Client: The target is an MmcQ/YjbR family DNA-binding protein from Oscillospiraceae, with the sequence: MTKEEYLEFCGNLGGAVLDSPFSDDFESVVARHSAGRKWFALVMKLGEKWVVNLKCEPLEADFLRKIYEGVIPAYHMNKTHWNTVFLDSDVPRAEIERMTLASFALTEKKIRTGKNREILPK

The starting binder is a nanobody: QVQLQESGGGLVQPGGSLRLSCAASGDISNIILVGWYRQSPGKQRELVATIISSGYPYHVYSVKGRFTISRENAKNAWYLQMNSLKPEDTGVYYCHAVVRGAPASWGQGTQVTVSS

Modelled complex:
Amino acid sequence: MTKEEYLEFCGNLGGAVLDSPFSDDFESVVARHSAGRKWFALVMKLGEKWVVNLKCEPLEADFLRKIYEGVIPAYHMNKTHWNTVFLDSDVPRAEIERMTLASFALTEKKIRTGKNREILPK
Amino acid sequence: QVQLQESGGGLVQPGGSLRLSCAASGDISNIILVGWYRQSPGKQRELVATIISSGYPYHVYSVKGRFTISRENAKNAWYLQMNSLKPEDTGVYYCHAVVRGAPASWGQGTQVTVSS
């Protein structure tokens, strides 16, 4: 999966926006929620290869790292909850898409009842 | 543990319609996203549509306007309504769930065949 194909996928997610927030890095791209602006994917180079950093449930993250060479602990994020995924590796496109949608769901803005909010969304 | 069972596949003519169902059992309160994937002969499994627990849907471009993912909370079920079916929609359709605190779950698949 190319960087361009990956970014097109992210841009077609409803409620996702692409951003280049780094003043000295024009190649890296953040995918974030339009409503809460929280990052769900960071596309960047690691050496000469394109990678994406994605949020993942810790047990699922550990499992994926064991079955795919192209899945490693994240360099720039919490290693317990984030993986780095090589876009051109043993990870199939459908798996990269699945991991991205999981990250999108996990980073959706939460409303907590214990912080003076009386309504818990579904 | 969450278990998924697909149903509703079958043989249909081009232009026809099918409704796929994905029934979940187990601790469904931990499901945060459900998706439909398909695999055509000789091809890799591909994403078709997803819906997150808040009800927000996503459809890939090739099915947008023809397929609709939905959720029925009262029956612990998710649906893929497939309209205007084409031969290229032929494949095995899989239900997939992202589960908080557990590995993701997959169904066993249901065959969809679009042929005259």

Where does it sit?

Consultant: On a mostly helical surface, where the target's hydrophobic F9, L13, L101, A102, A105 and L106 lie alongside charged E57, E60, E97, R98 and E108. All three binder CDR loops make contact, as does the framework. Numbering is sequential along each chain, with no antibody scheme. All structures and binding effects here are computed, not measured.

Client: What does Y58R/H96V do to the binder?

Consultant: The modelled interface deteriorates. Originally, Y58 in CDR2 rests against target F9, N12 and L13, and H96 in CDR3 against target R98. This candidate removes both rings and has no reliable pose, so the new contacts are unknown and neither mutation can be singled out.

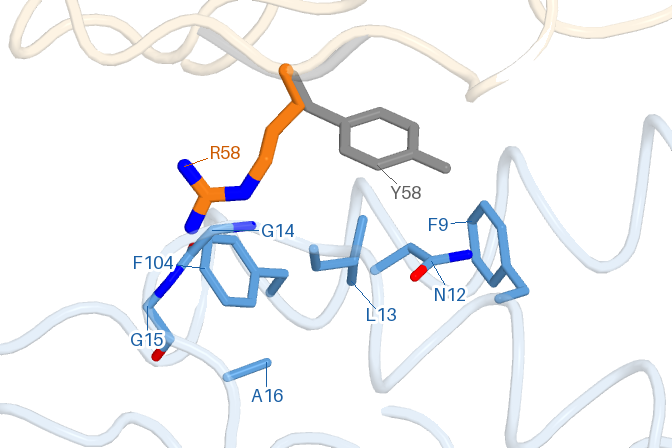
Y58R overlaid on the earlier pose near target F9, N12 and L13, with the old side chain gray, the new one orange and target residues blue. Dashes in these pictures mark polar contacts in a single prediction; the description keeps to bonds found in a majority of the models.

Client: And I52N/Y58M?

Consultant: The predicted effect is negative. I52 in CDR2, which only grazes target A105 and E108, becomes polar, while a flexible chain replaces the Y58 ring. The binder can no longer be placed with confidence.

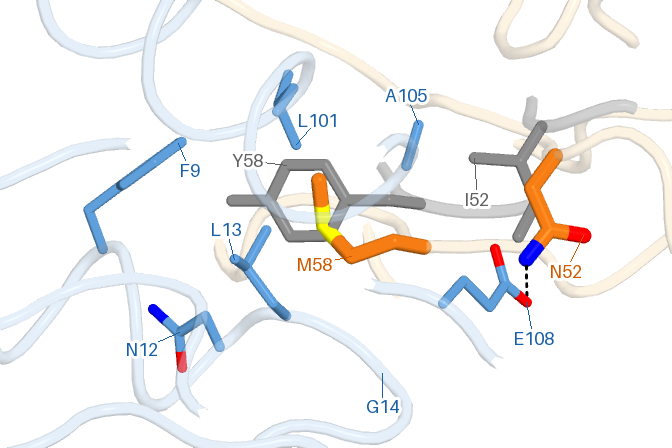
I52N/Y58M with target F9, N12, L13, A105 and E108.

Client: What about I32M/I52R?

Consultant: It is predicted to destabilize the complex. I32 in CDR1 normally lies against target A105 and L106. Methionine may fit that hydrophobic spot poorly, or arginine may be too long for position 52, but no dependable pose emerges to settle it.

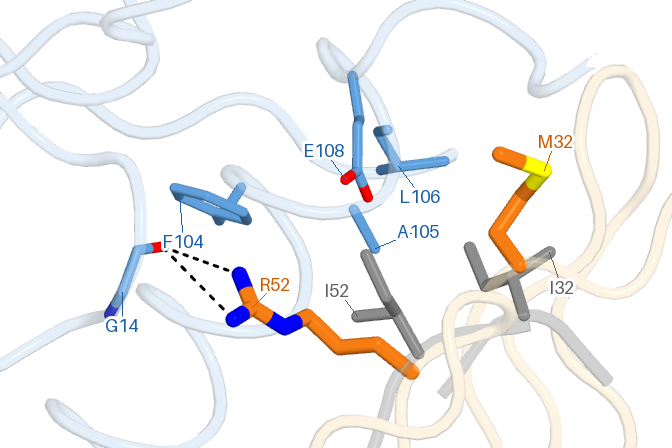
I32M/I52R beside target F104, A105, L106 and E108.

Client: How does I52N/Y58W fare?

Consultant: The modelled interface deteriorates, and the pose is uncertain. Tryptophan is aromatic but may be too bulky for tyrosine's place on target F9, N12 and L13. The accompanying I52N could also be responsible.

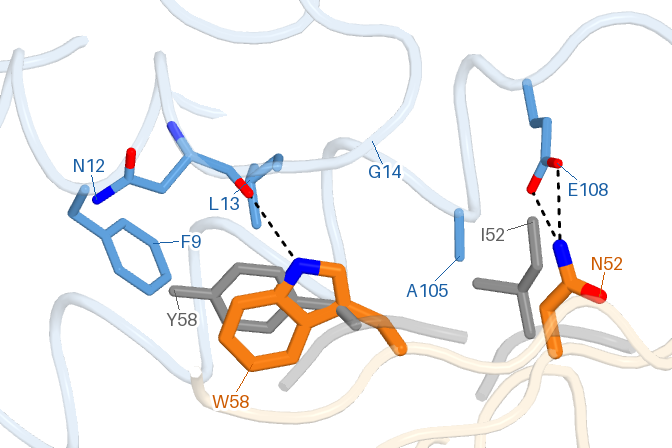
I52N/Y58W near target F9, N12, L13, A105 and E108.

Client: What happens with I52V/G101L?

Consultant: The predicted effect is neutral, so the starting design stays. V52 leans on target F104, where isoleucine only brushed A105 and E108. In CDR3, L101 keeps glycine's hydrogen bond to target E57, plausibly because that bond uses the binder's backbone.

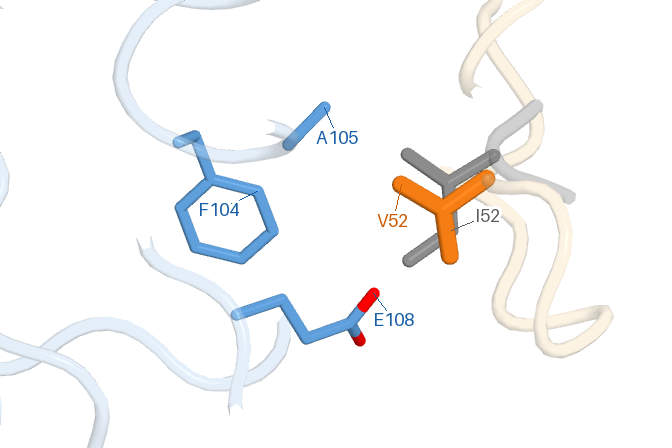
I52V with target F104, A105 and E108.

Client: And R100I/P103L, both in CDR3?

Consultant: The modelled interface improves greatly, making this the best design so far. P103 hardly reaches target E60, whereas L103 settles against target L59 and F63, a hydrophobic pair well suited to leucine. Position 100 stays peripheral: arginine grazes target E57, and isoleucine grazes E57, L106 and I119. Binder I52 also gains packing on target A105. The leucine looks the likelier cause, though this candidate alone cannot separate the two.

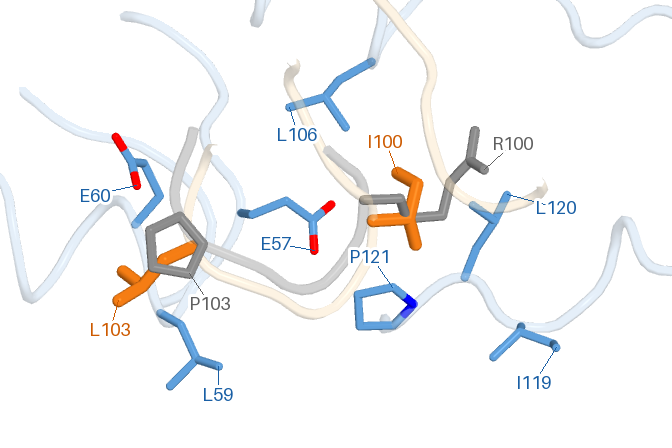
R100I/P103L among target E57, L59, E60, L106 and I119.

Client: With those carried forward, what does N30L/S54Y do?

Consultant: It is predicted to stabilize the complex, and both mutations are kept. In CDR2, serine's hydrogen bond to target E108 gives way to tyrosine packing on that residue. In CDR1, L30 just reaches target T113, where asparagine had no lasting contact. Binder L47 and S53 gain packing on target F9 and E108 respectively, while binder I52 and Y56 lose theirs on A105 and G14. The broader surface against E108 may help, but neither mutation is isolated.

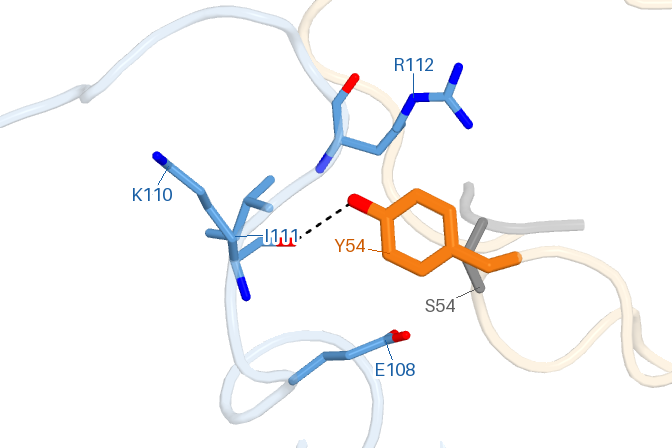
S54Y beside target E108, K110, I111 and R112.

Client: What about Y58Q alone?

Consultant: The predicted effect is strongly negative, and no trustworthy pose remains. Glutamine can form hydrogen bonds but lacks the flat ring that covers target F9, N12 and L13. As a single mutation, it suggests that this packing anchors the binder.

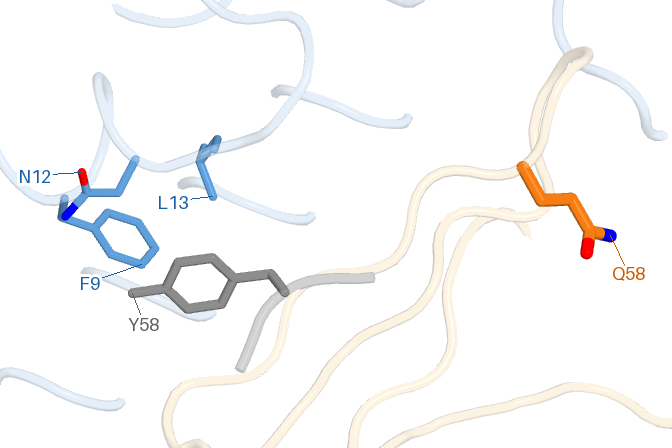
Y58Q overlaid on the earlier pose, with target F9, N12 and L13.

Client: And Y58I/G101E?

Consultant: The modelled interface deteriorates sharply, leaving the binder's placement unclear. Isoleucine is hydrophobic but probably cannot cover the tyrosine's patch. Glutamate also puts a negative charge at a position that bonded to target E57, so either mutation could hurt.

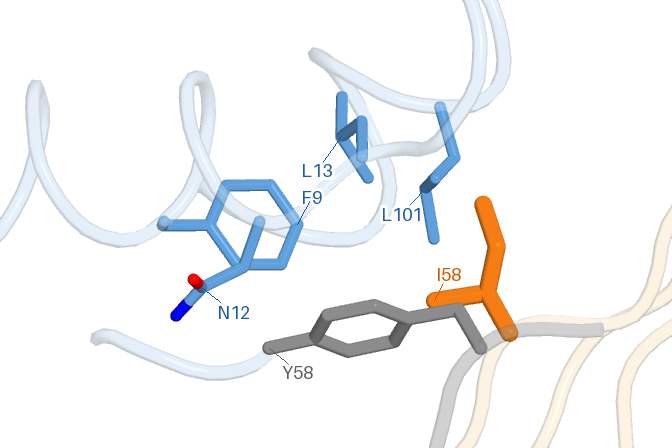
Y58I with target F9, N12, L13 and L101.

Client: How does S29Y/I100D do?

Consultant: It is predicted to destabilize the complex severely. In CDR1, Y29 lies against target L120, where serine grazed K115. I100, which rests on target I111 in the best design so far, becomes an aspartate that forms salt bridges with target K109 and R117 but sits near the like-charged E57. Repulsion and the cost of removing water from a charge may outweigh those bridges, though the tyrosine could contribute too.

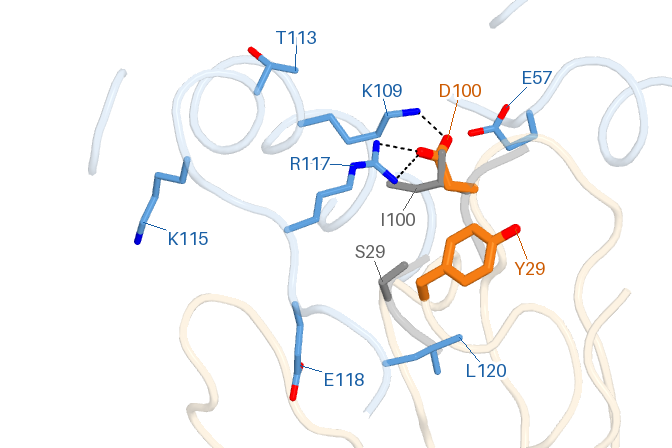
S29Y/I100D among target E57, K109, K115, R117 and L120.

Client: What comes of I31R/G101T?

Consultant: A strongly negative predicted effect, with no credible pose. I31 in CDR1 has no persistent target contact, while G101 bonds to target E57 through its backbone. Either mutation might distort its loop, but the earlier tolerance of leucine at 101 argues against a strict need for glycine.

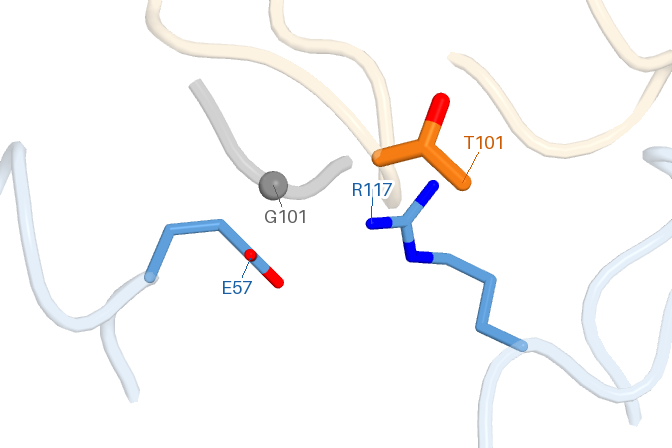
G101T overlaid on the earlier pose, near target E57 and R117.

Client: And Y54Q/Y58M?

Consultant: The modelled interface deteriorates. Q54 only skims target E108, where tyrosine packed, and M58 gives up target F9, N12 and L13 for a faint touch on L101. The binder shifts, and its L47, S53 and L103 lose packing on target E97, E108 and E60 respectively. Removing both rings seems to loosen contacts well beyond CDR2.

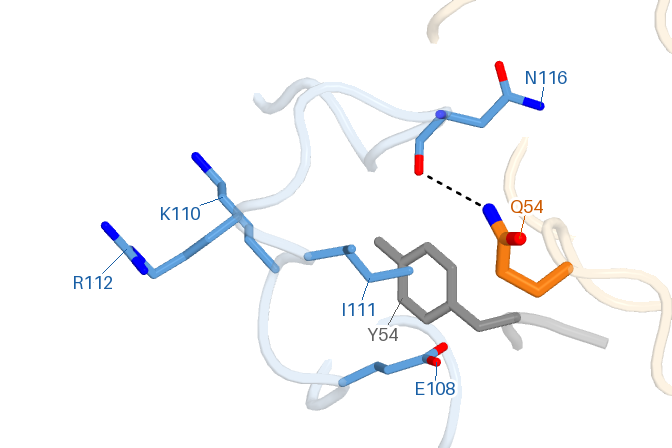
Y54Q beside target E108, K110, I111 and R112.

Client: What does P57K do?

Consultant: The predicted effect is positive, and it joins the best design so far. Neither proline nor lysine at this CDR2 position holds a steady target contact, but binder L33 gains packing on target A105, and binder Y56 on target G14. Removing proline's backbone constraint may let the loop settle differently.

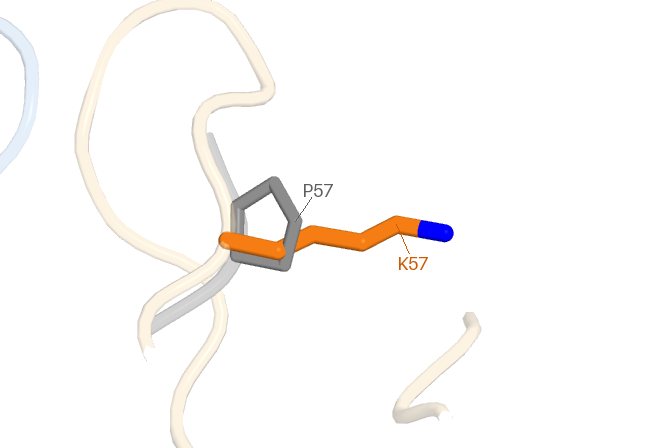
P57K, with no target residue close enough to be drawn.

Client: What if I100R restores the original arginine?

Consultant: The modelled interface is essentially unchanged, so isoleucine stays. Its glancing contact with target E57 is replaced by an arginine near the like-charged target K110, at no evident cost. This suggests that P103L supplies most of the pair's earlier gain.

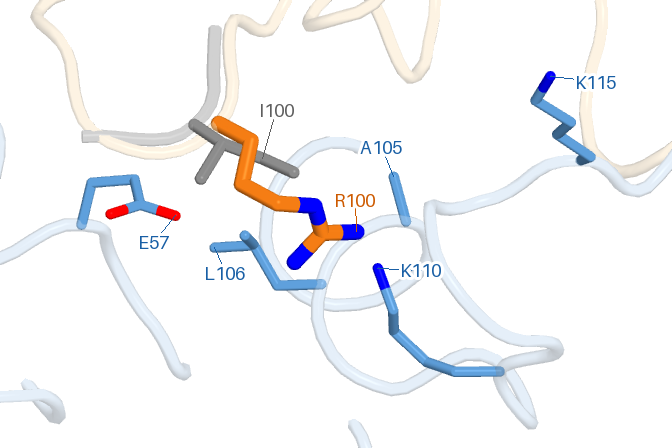
I100R near target E57, L106, K110 and K115.

Client: And S53G, in CDR2?

Consultant: The predicted effect is neutral, and serine is retained. Its hydrogen bond to target E108 disappears and the pose shifts, with glycine making no stable contact. That bond appears dispensable, perhaps because water can satisfy the glutamate equally well.

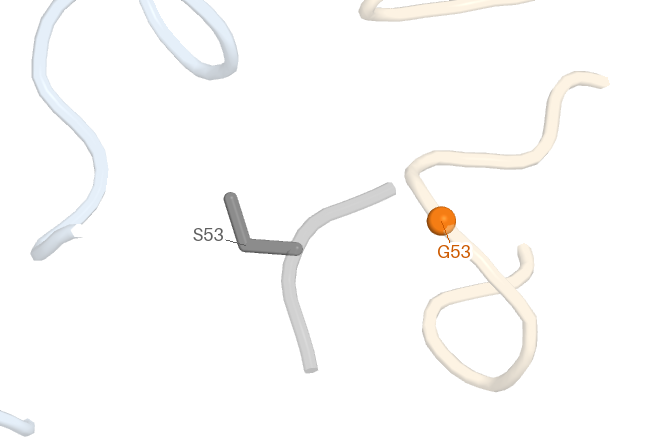
S53G with the old binder overlaid on the new pose and no target residue near enough to draw.

Client: How about I52M?

Consultant: It is predicted to destabilize the complex greatly. Isoleucine rests on target F104; methionine reaches both F104 and A105, and the binder shifts. These contacts do not explain the loss, though a longer, unbranched chain may disturb the surrounding fit.

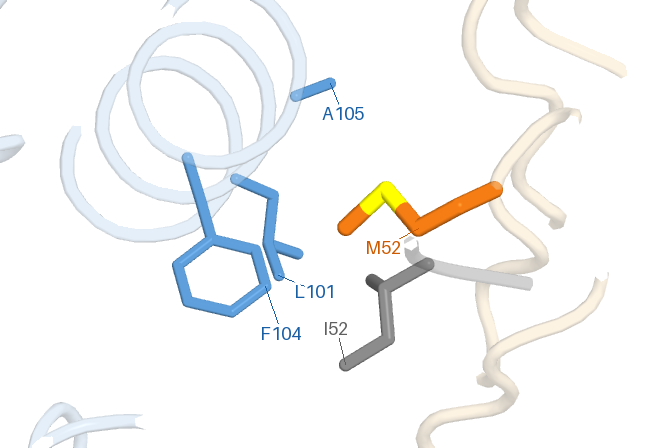
I52M with the old binder overlaid on the new pose, beside target L101, F104 and A105.

Client: What about S29A?

Consultant: Predicted stability stays about level, so it is not adopted. Serine lies against target R117 in the best design so far, and alanine has no regular partner, which suggests that this CDR1 contact contributes little.

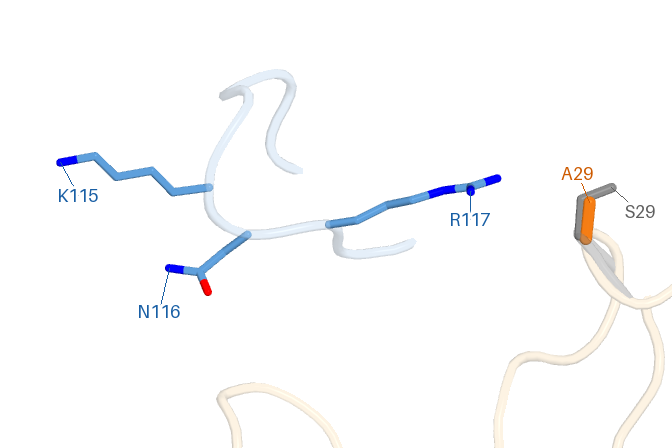
S29A near target K115, N116 and R117.

Client: And I52T?

Consultant: The modelled interface holds steady, and isoleucine remains. In a shifted pose, threonine trades target F104 for packing and a hydrogen bond with E108, while binder Y56 gains a bond to the backbone of target L13. Like valine and isoleucine, threonine is compact and branches near the backbone, so shape may matter more here than hydrophobicity.

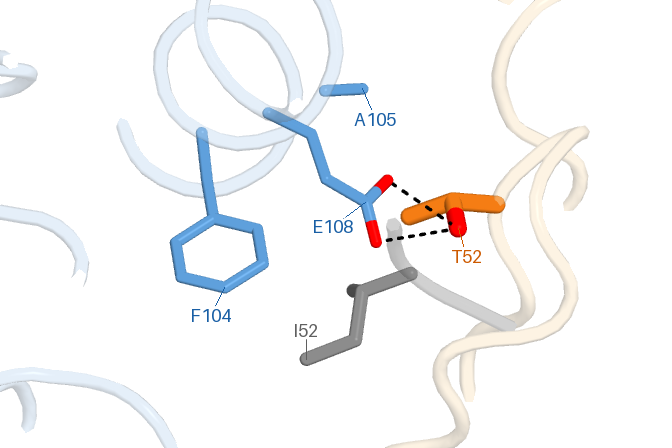
I52T with the old binder overlaid on the new pose, beside target F104, A105 and E108.

Client: What does G55E do?

Consultant: It is predicted to stabilize the complex and is kept. This CDR2 glycine grazes target P121 and K122, whereas glutamate has no steady partner, and the pose shifts. Direct contacts do not account for the gain; the loop may simply sit differently.

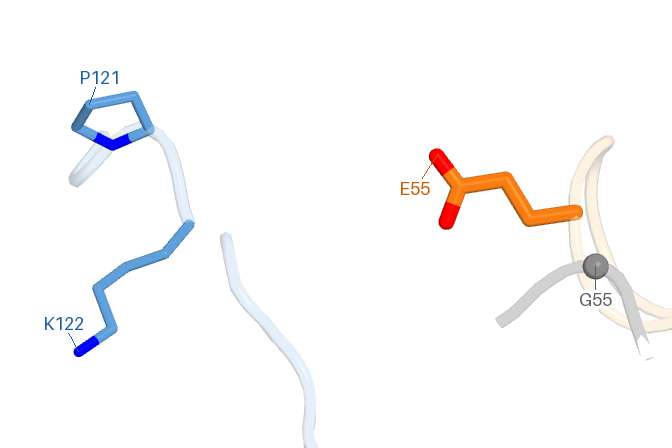
G55E with target P121 and K122.

Client: Which design comes out best overall?

Consultant: The one carrying N30L/S54Y/G55E/P57K/R100I/P103L, whose interface is confidently modelled and greatly improved over the start. Its sequence is: QVQLQESGGGLVQPGGSLRLSCAASGDISLIILVGWYRQSPGKQRELVATIISYEYKYHVYSVKGRFTISRENAKNAWYLQMNSLKPEDTGVYYCHAVVIGALASWGQGTQVTVSS

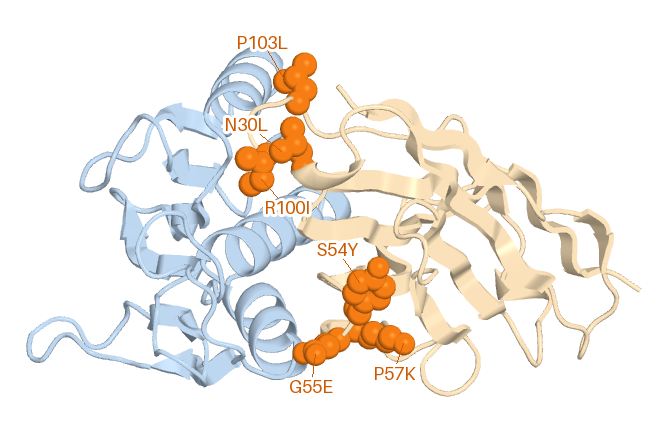
The final complex, with the target pale blue, the binder pale orange and side chains that differ from the start as orange spheres.

Client: So what does this target want from a binder?

Consultant: The predictions favor tyrosine at binder position 58, against target F9, N12 and L13, and a hydrophobic side chain such as leucine at 103, against target L59 and F63. Binder I32, L33, L47, T50, I52 and V98 cover the target's helical stretch from L101 to L106, with a compact, branched residue preferred at 52. Binder Y37, H96 and W106 surround target R98. The CDR3 backbone at 101 and 104 bonds to target E57 and E60, and binder Y56 to the backbone of target L13 and G14, though most of these contacts are not tested individually.

The predictions also favor lysine at 57 and glutamate at 55, apparently through indirect effects on CDR2. They argue against replacing Y58, against methionine at 52 and, less certainly, against aspartate at 100 near target E57. Overall, well-fitted packing is expected to help binding more than extra polar contacts at the edge of the site.